# Reading a minibinder's interface with RNAP delta factor

A tryptophan sits near the end of the target chain, its broad indole ring carried on a loop beside a mostly helical binding site. The target is the RNA polymerase (RNAP) delta factor from Carboxydocella, or possibly one domain of it, and the binder is a 93-residue minibinder.

The target sequence is: MAKYSYAELAYRILREAQRPLPVRQLLEQVVAEQQKNEGQLKGSLPQLMASAYTEINLDQRFVHLGEGLWSIRELVGTRTTPDDSWDI

The binder starts as: EEEEEEEEEEAEEEEEEFSEEARRYIRELKKLFRKLYKKYKKKLGDKRLERVAKRKLSNHMEFYREEGFLPEPEAIRIFRRLLKKIRRKVAKR

Every structure and binding outcome here comes from computation, and none has been measured.

That tryptophan is the target's W86. The binder approaches the site mainly with its second and third helices. Each variant is made from, and compared with, the best design so far, which we call the incumbent. Mutations are always in the binder.

## Around the target's R24, Y53 and L58

Is the predicted effect of E67Q on affinity positive, negative or null? Negative. On the third helix, the binder's E67 lies against the target's R24 and forms a salt bridge with it. Glutamine has nearly the same shape but no charge, and the variant cannot be placed reliably on the target. We can infer that the charge matters.

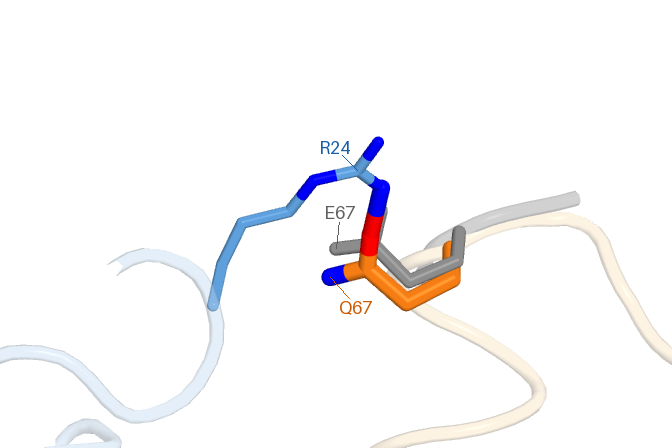
E67Q beside the target's R24, with the old side chain in gray, the new one in orange and target residues in blue. Throughout, dashed lines are the polar contacts of just the one model drawn; the text counts only contacts that most of the models share.

What is the expected effect of L36Q on binding? It should diminish it. The binder's L36, on the second helix, rests against the target's L58. Glutamine brings a polar amide to that meeting of hydrocarbons, a likely reason why no dependable complex emerges.

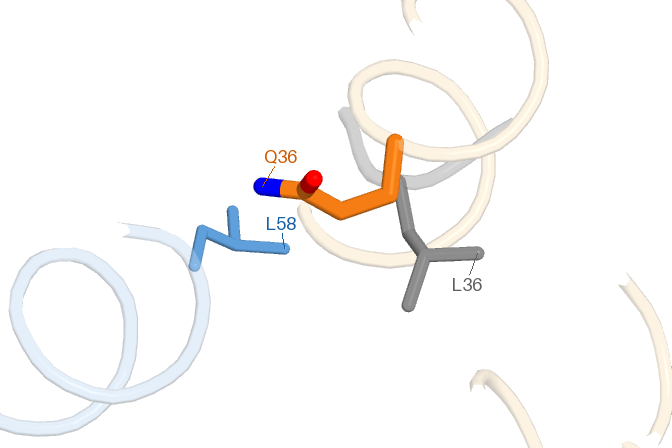
L36Q near the target's L58, with the variant laid onto the earlier design's pose.

Would F63V compromise the binder's hold? Yes, severely, according to the prediction. From the third helix, the binder's F63 reaches a hydrophobic patch formed by the target's V23, L27, M49 and Y53. Valine is nonpolar too, but probably too short to fill that space, and the binding arrangement becomes uncertain.

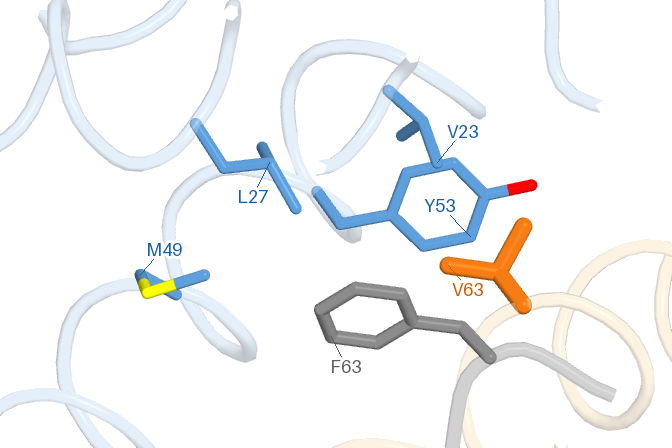
F63V among the target's V23, L27, M49 and Y53.

Is F63Q computed to raise affinity, lower it or leave it alone? To lower it greatly. Glutamine reaches farther than valine, but offers the same patch a polar tip, and again there is no trustworthy placement. Together, these variants suggest a need for both bulk and a nonpolar surface.

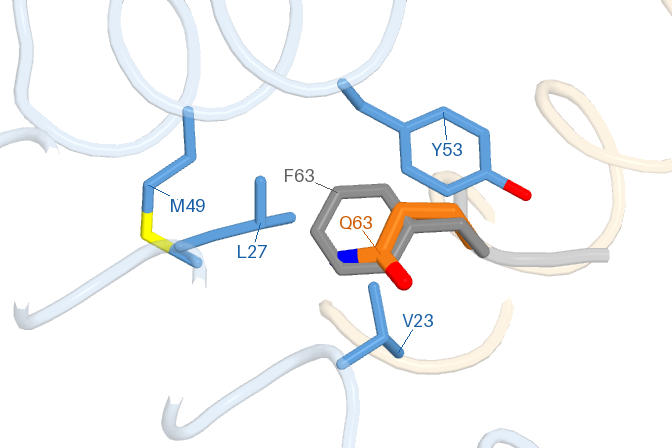
F63Q with the target's V23, L27, M49 and Y53 around it.

What should we expect of K39R? Enhanced binding. Lysine and arginine at this second-helix position both hydrogen-bond to the backbone of the target's L58. The differences lie elsewhere: the binder's L32 trades the target's T54 for N57, its H60 gains a hydrogen bond to N57 while losing one to the T54 backbone, and its Y40 loses one to the target's Q60. These exchanges do not clearly explain the gain. K39R joins the incumbent.

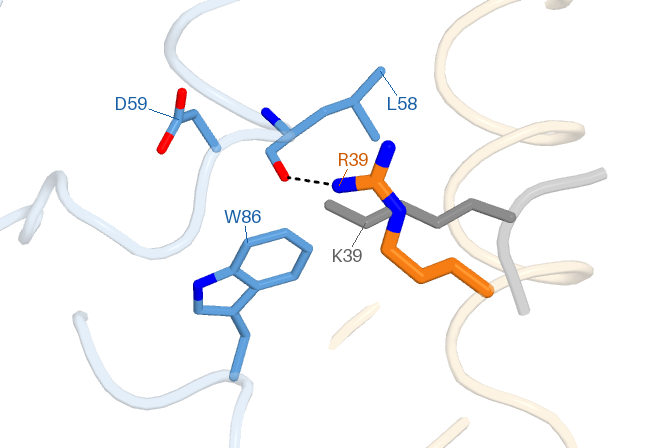
K39R near the target's L58, D59 and W86.

## The binder's fourth helix and the rim of the site

Would E74D weaken the hold? Unlikely; it is predicted to tighten greatly. Neither glutamate nor the shorter aspartate keeps up any contact with the target from this spot on the fourth helix. Yet the binder's L36 now reaches the target's W86, Y40 bonds to the target's L58 backbone, and L32 returns from N57 to T54. The binder's R55 and K56 each give up a contact. The effect is presumably indirect, and the contacts do not reveal its cause. E74D is carried forward.

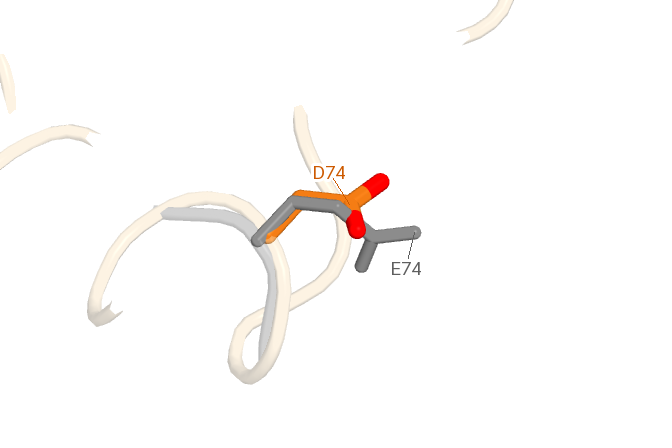
E74D, with no target residue close enough to be drawn.

Is the modelled effect of Y25H positive, negative or null? Strongly negative. On the second helix, the binder's Y25 covers the target's P46 and A50, whereas histidine reaches only P46. Its smaller, more polar ring probably makes a poorer cover for these nonpolar residues. New backbone hydrogen bonds appear along the third helix, but the binder's L36 lets go of the target's W86.

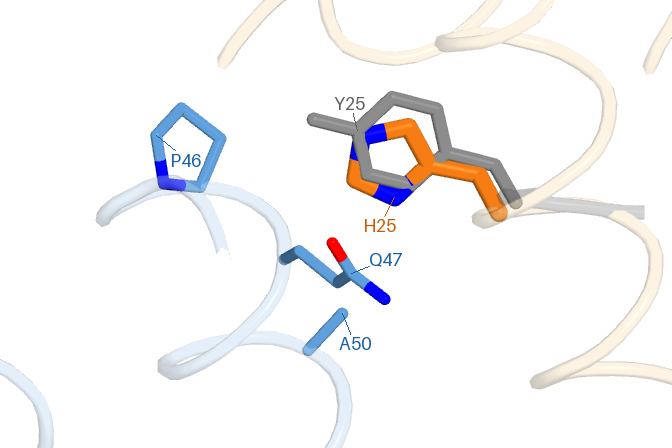
Y25H beside the target's P46, Q47 and A50.

## Between the target's L58 and W86

What is L36V expected to do to binding? Diminish it sharply. In the incumbent, L36 touches both L58 and W86 of the target. Valine only grazes L58, and the binder's neighboring Y40 loses its bond to the L58 backbone. Being hydrophobic is apparently not enough without leucine's reach.

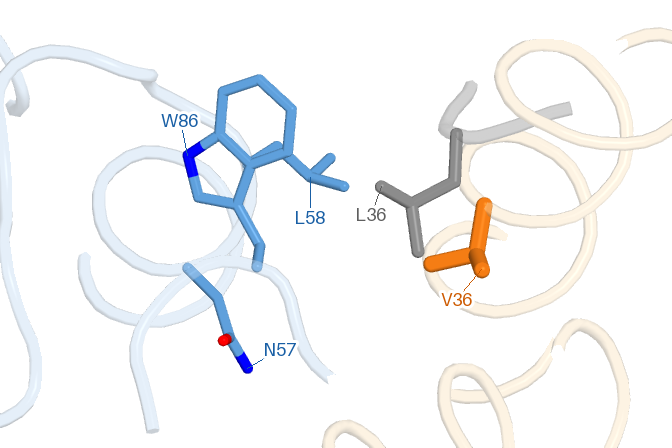
L36V with the target's N57, L58 and W86.

Would L36R loosen the grip? Yes, it is predicted to loosen it badly. Arginine has length to spare, but brings a charge to the space between the target's L58 and W86, and no convincing complex is found. Glutamine, valine and arginine all point toward a side chain that is both nonpolar and long enough.

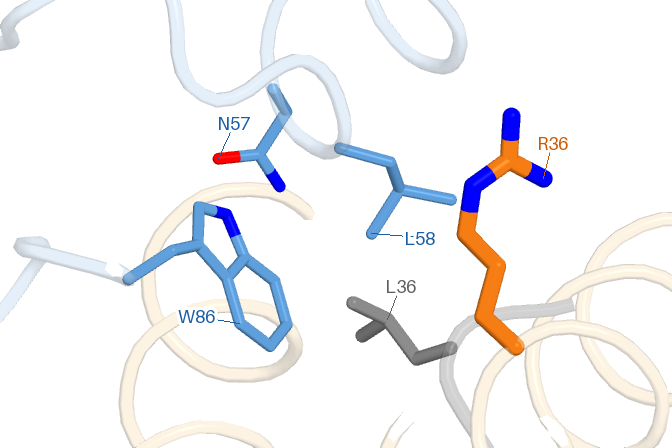
L36R near the target's N57, L58 and W86.

Does predicted affinity rise, fall or hold with Y40S? It falls a long way. The binder's Y40, on the second helix, leans on the target's Q60 and W86 and hydrogen-bonds to the L58 backbone. Serine keeps a hydroxyl but makes no lasting contact, presumably for want of the ring that carries it outward. The binder settles differently, gaining a salt bridge from its R55 to the target's D84 while its E28 parts from the target's A50 and T54.

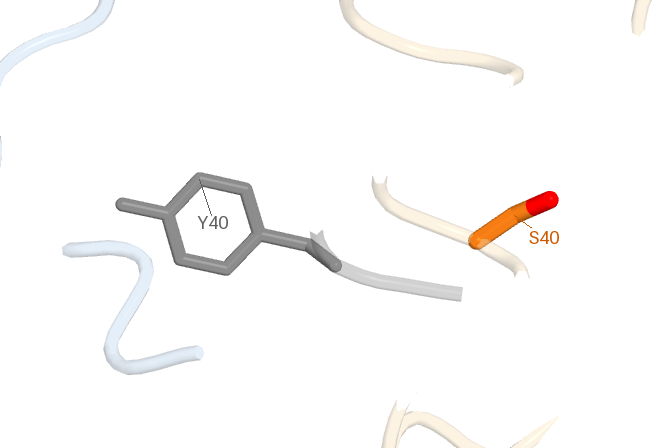
Y40S, with the old binder laid onto the new pose and no target residue close enough to be drawn.

How is binding expected to respond to V52L? With a large decline. Valine and leucine at this third-helix position both touch the target's W86. However, the binder's Y40 loses its bond to the target's L58 backbone and exchanges its snug contact with the target's Q60 for a hydrogen bond. The larger leucine may disturb the fit around the tryptophan, though its own contact does not explain the loss.

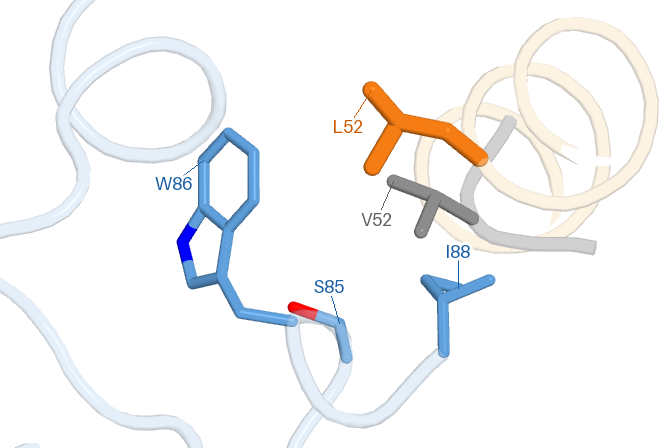
V52L beside the target's S85, W86 and I88.

## Along the binder's third helix

Would R39Y+R48E+F63I compromise the hold? Very much so, in the prediction. Beforehand, the binder's R39 only brushes the target's L58, R48 has no persistent partner, and F63 nestles among the target's V23, R24, L27 and Y53. Afterward, the binder has no reliable position. Losing the ring at 63 is a plausible cause, given the earlier variants there, but two positive charges also disappear and a negative one arrives, so we cannot assign the blame.

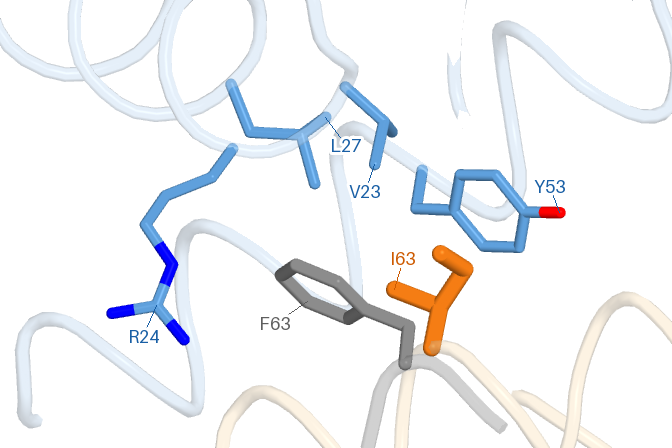
F63I, one of this variant's mutations, with the target's V23, R24, L27 and Y53.

Is the computed effect of E67T positive, negative or null? Negative, and large. The salt bridge to the target's R24 gives way to a hydrogen bond from the threonine's backbone. The binder's E28 also loses the target's A50 and T54. Like glutamine, threonine is neutral, which supports the inference that this arginine is best met by a carboxylate.

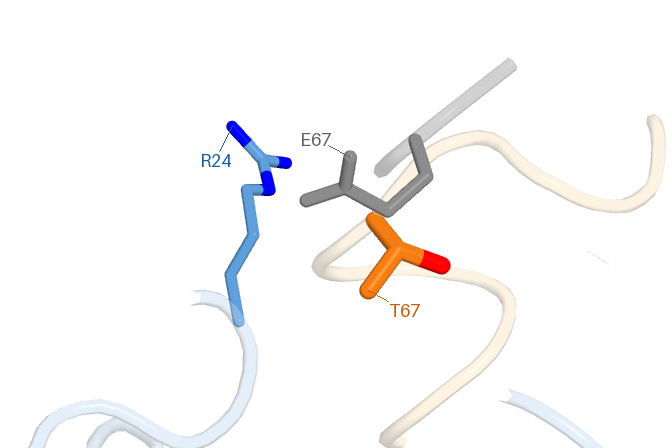
E67T next to the target's R24.

What is the expected effect of N59L+H60Q+Y64F? Stronger binding. At binder position 59, a hydrogen bond to the target's H64 becomes a nonpolar contact with it. At 60, glutamine keeps histidine's contact with the target's Y53 and its bond to N57, and adds bonds to T54 and the A50 backbone. At 64, phenylalanine covers the target's A50 as tyrosine did. A flexible amide that both donates and accepts hydrogen bonds may suit this polar stretch, but no mutation can be credited alone. All three enter the incumbent.

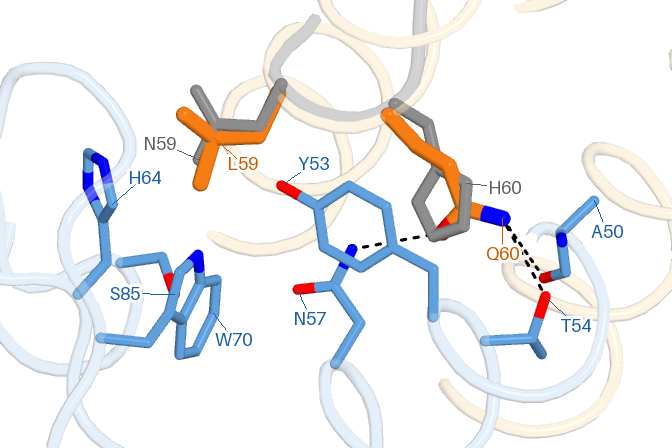
H60Q and N59L with the target's A50, Y53, T54, N57, H64, W70 and S85.

## Facing the target's T54, N57 and L58

Would K35F weaken the hold? Yes, the prediction is a weaker one. Lysine's hydrocarbon stem already lies against the target's L58 from the second helix, and phenylalanine finds no additional partner. Meanwhile the binder's L32 loses the target's T54, and its R55 and K56 lose S85. The rigid ring may fit less easily than the flexible chain.

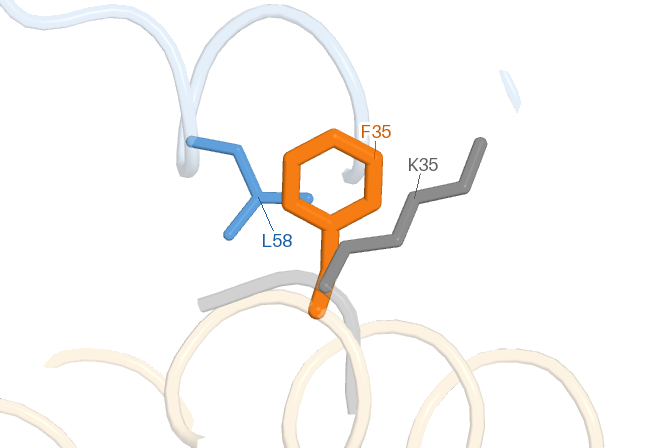
K35F beside the target's L58.

Is L29F modelled as a gain, a loss or no change? A large loss. The binder's L29, also on the second helix, has no regular contact with the target, and phenylalanine does reach the target's L58. But the binder's R24 leaves the target's Q47, and E28 again loses A50 and T54. The added bulk seems to buy a new contact by displacing established ones.

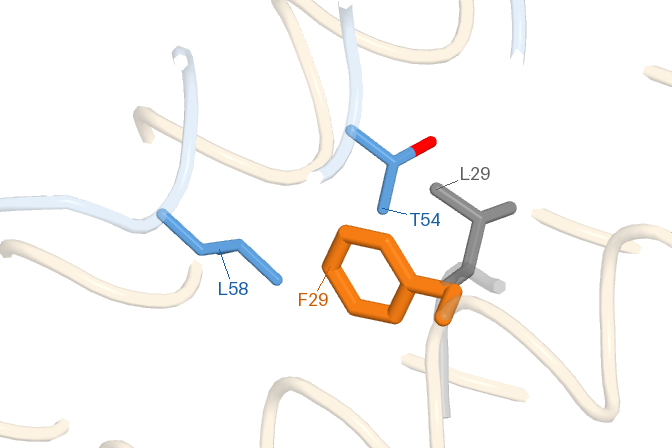
L29F near the target's T54 and L58, with the old binder laid onto the new pose.

What should E28A+K56S+F64R do to binding? It is expected to reduce it drastically. In the incumbent, E28 hydrogen-bonds to the target's S51 and T54, K56 bonds to N57 and S85 while lying against W86, and F64 covers A50. Alanine has no polar group, serine lacks lysine's reach, and arginine puts a charge where a nonpolar ring was. No credible complex results, and any of the three could be responsible.

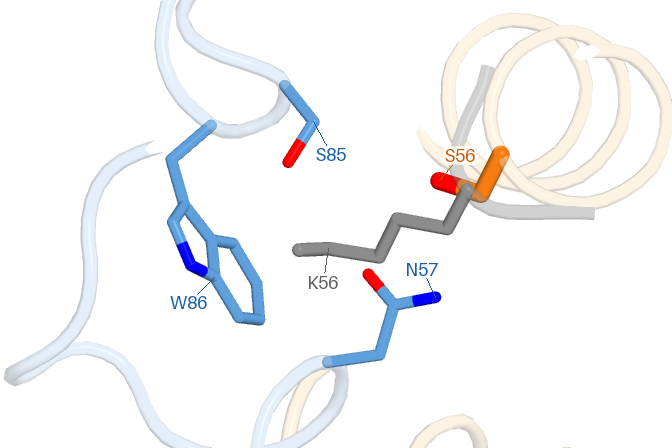
K56S, one of this variant's mutations, near the target's N57, S85 and W86, with the variant laid onto the earlier design's pose.

## What the target asks of a binder

The best design overall carries K39R+N59L+H60Q+Y64F+E74D. It is predicted to bind far better than the starting design, and its interface is modelled with confidence.

Its sequence is: EEEEEEEEEEAEEEEEEFSEEARRYIRELKKLFRKLYKRYKKKLGDKRLERVAKRKLSLQMEFFREEGFLPEPDAIRIFRRLLKKIRRKVAKR

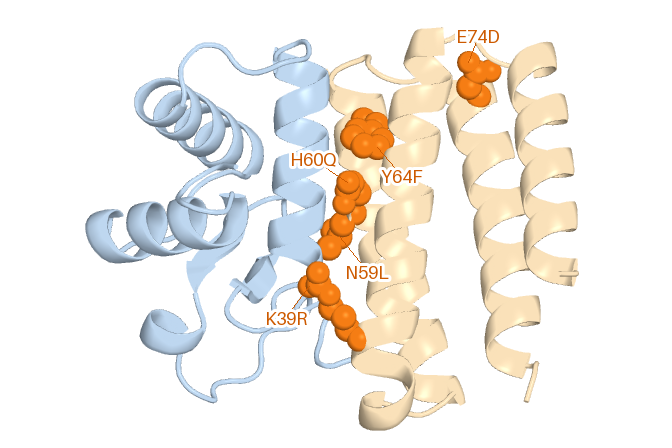
The whole final complex, with the target in pale blue, the binder in pale orange and the side chains that differ from the start as orange spheres.

The predictions favor nonpolar side chains of the proper size: phenylalanine at binder position 63 for the patch around the target's V23, L27 and Y53, leucine at 36 between L58 and W86, and valine rather than leucine at 52 against W86. They also favor tyrosine at 25 over the target's P46 and A50, and tyrosine at 40 to reach both W86 and the L58 backbone.

Among polar partners, they favor glutamate at 67 opposite the target's R24. The binder's E28, K56 and Q60 supply hydrogen bonds around the target's S51, T54 and N57, though none was varied alone, and L59, Q60 and F64 are supported only as a set. Arginine at 39 and aspartate at 74 are preferred for reasons the contacts leave open.

The predictions argue against shrinking the side chains at 25, 36, 40 and 63, putting polar groups at 36 or 63, neutralizing 67, and adding bulk at 29, 35 or 52. On this target, a new contact has to be weighed against the ones that are lost with it.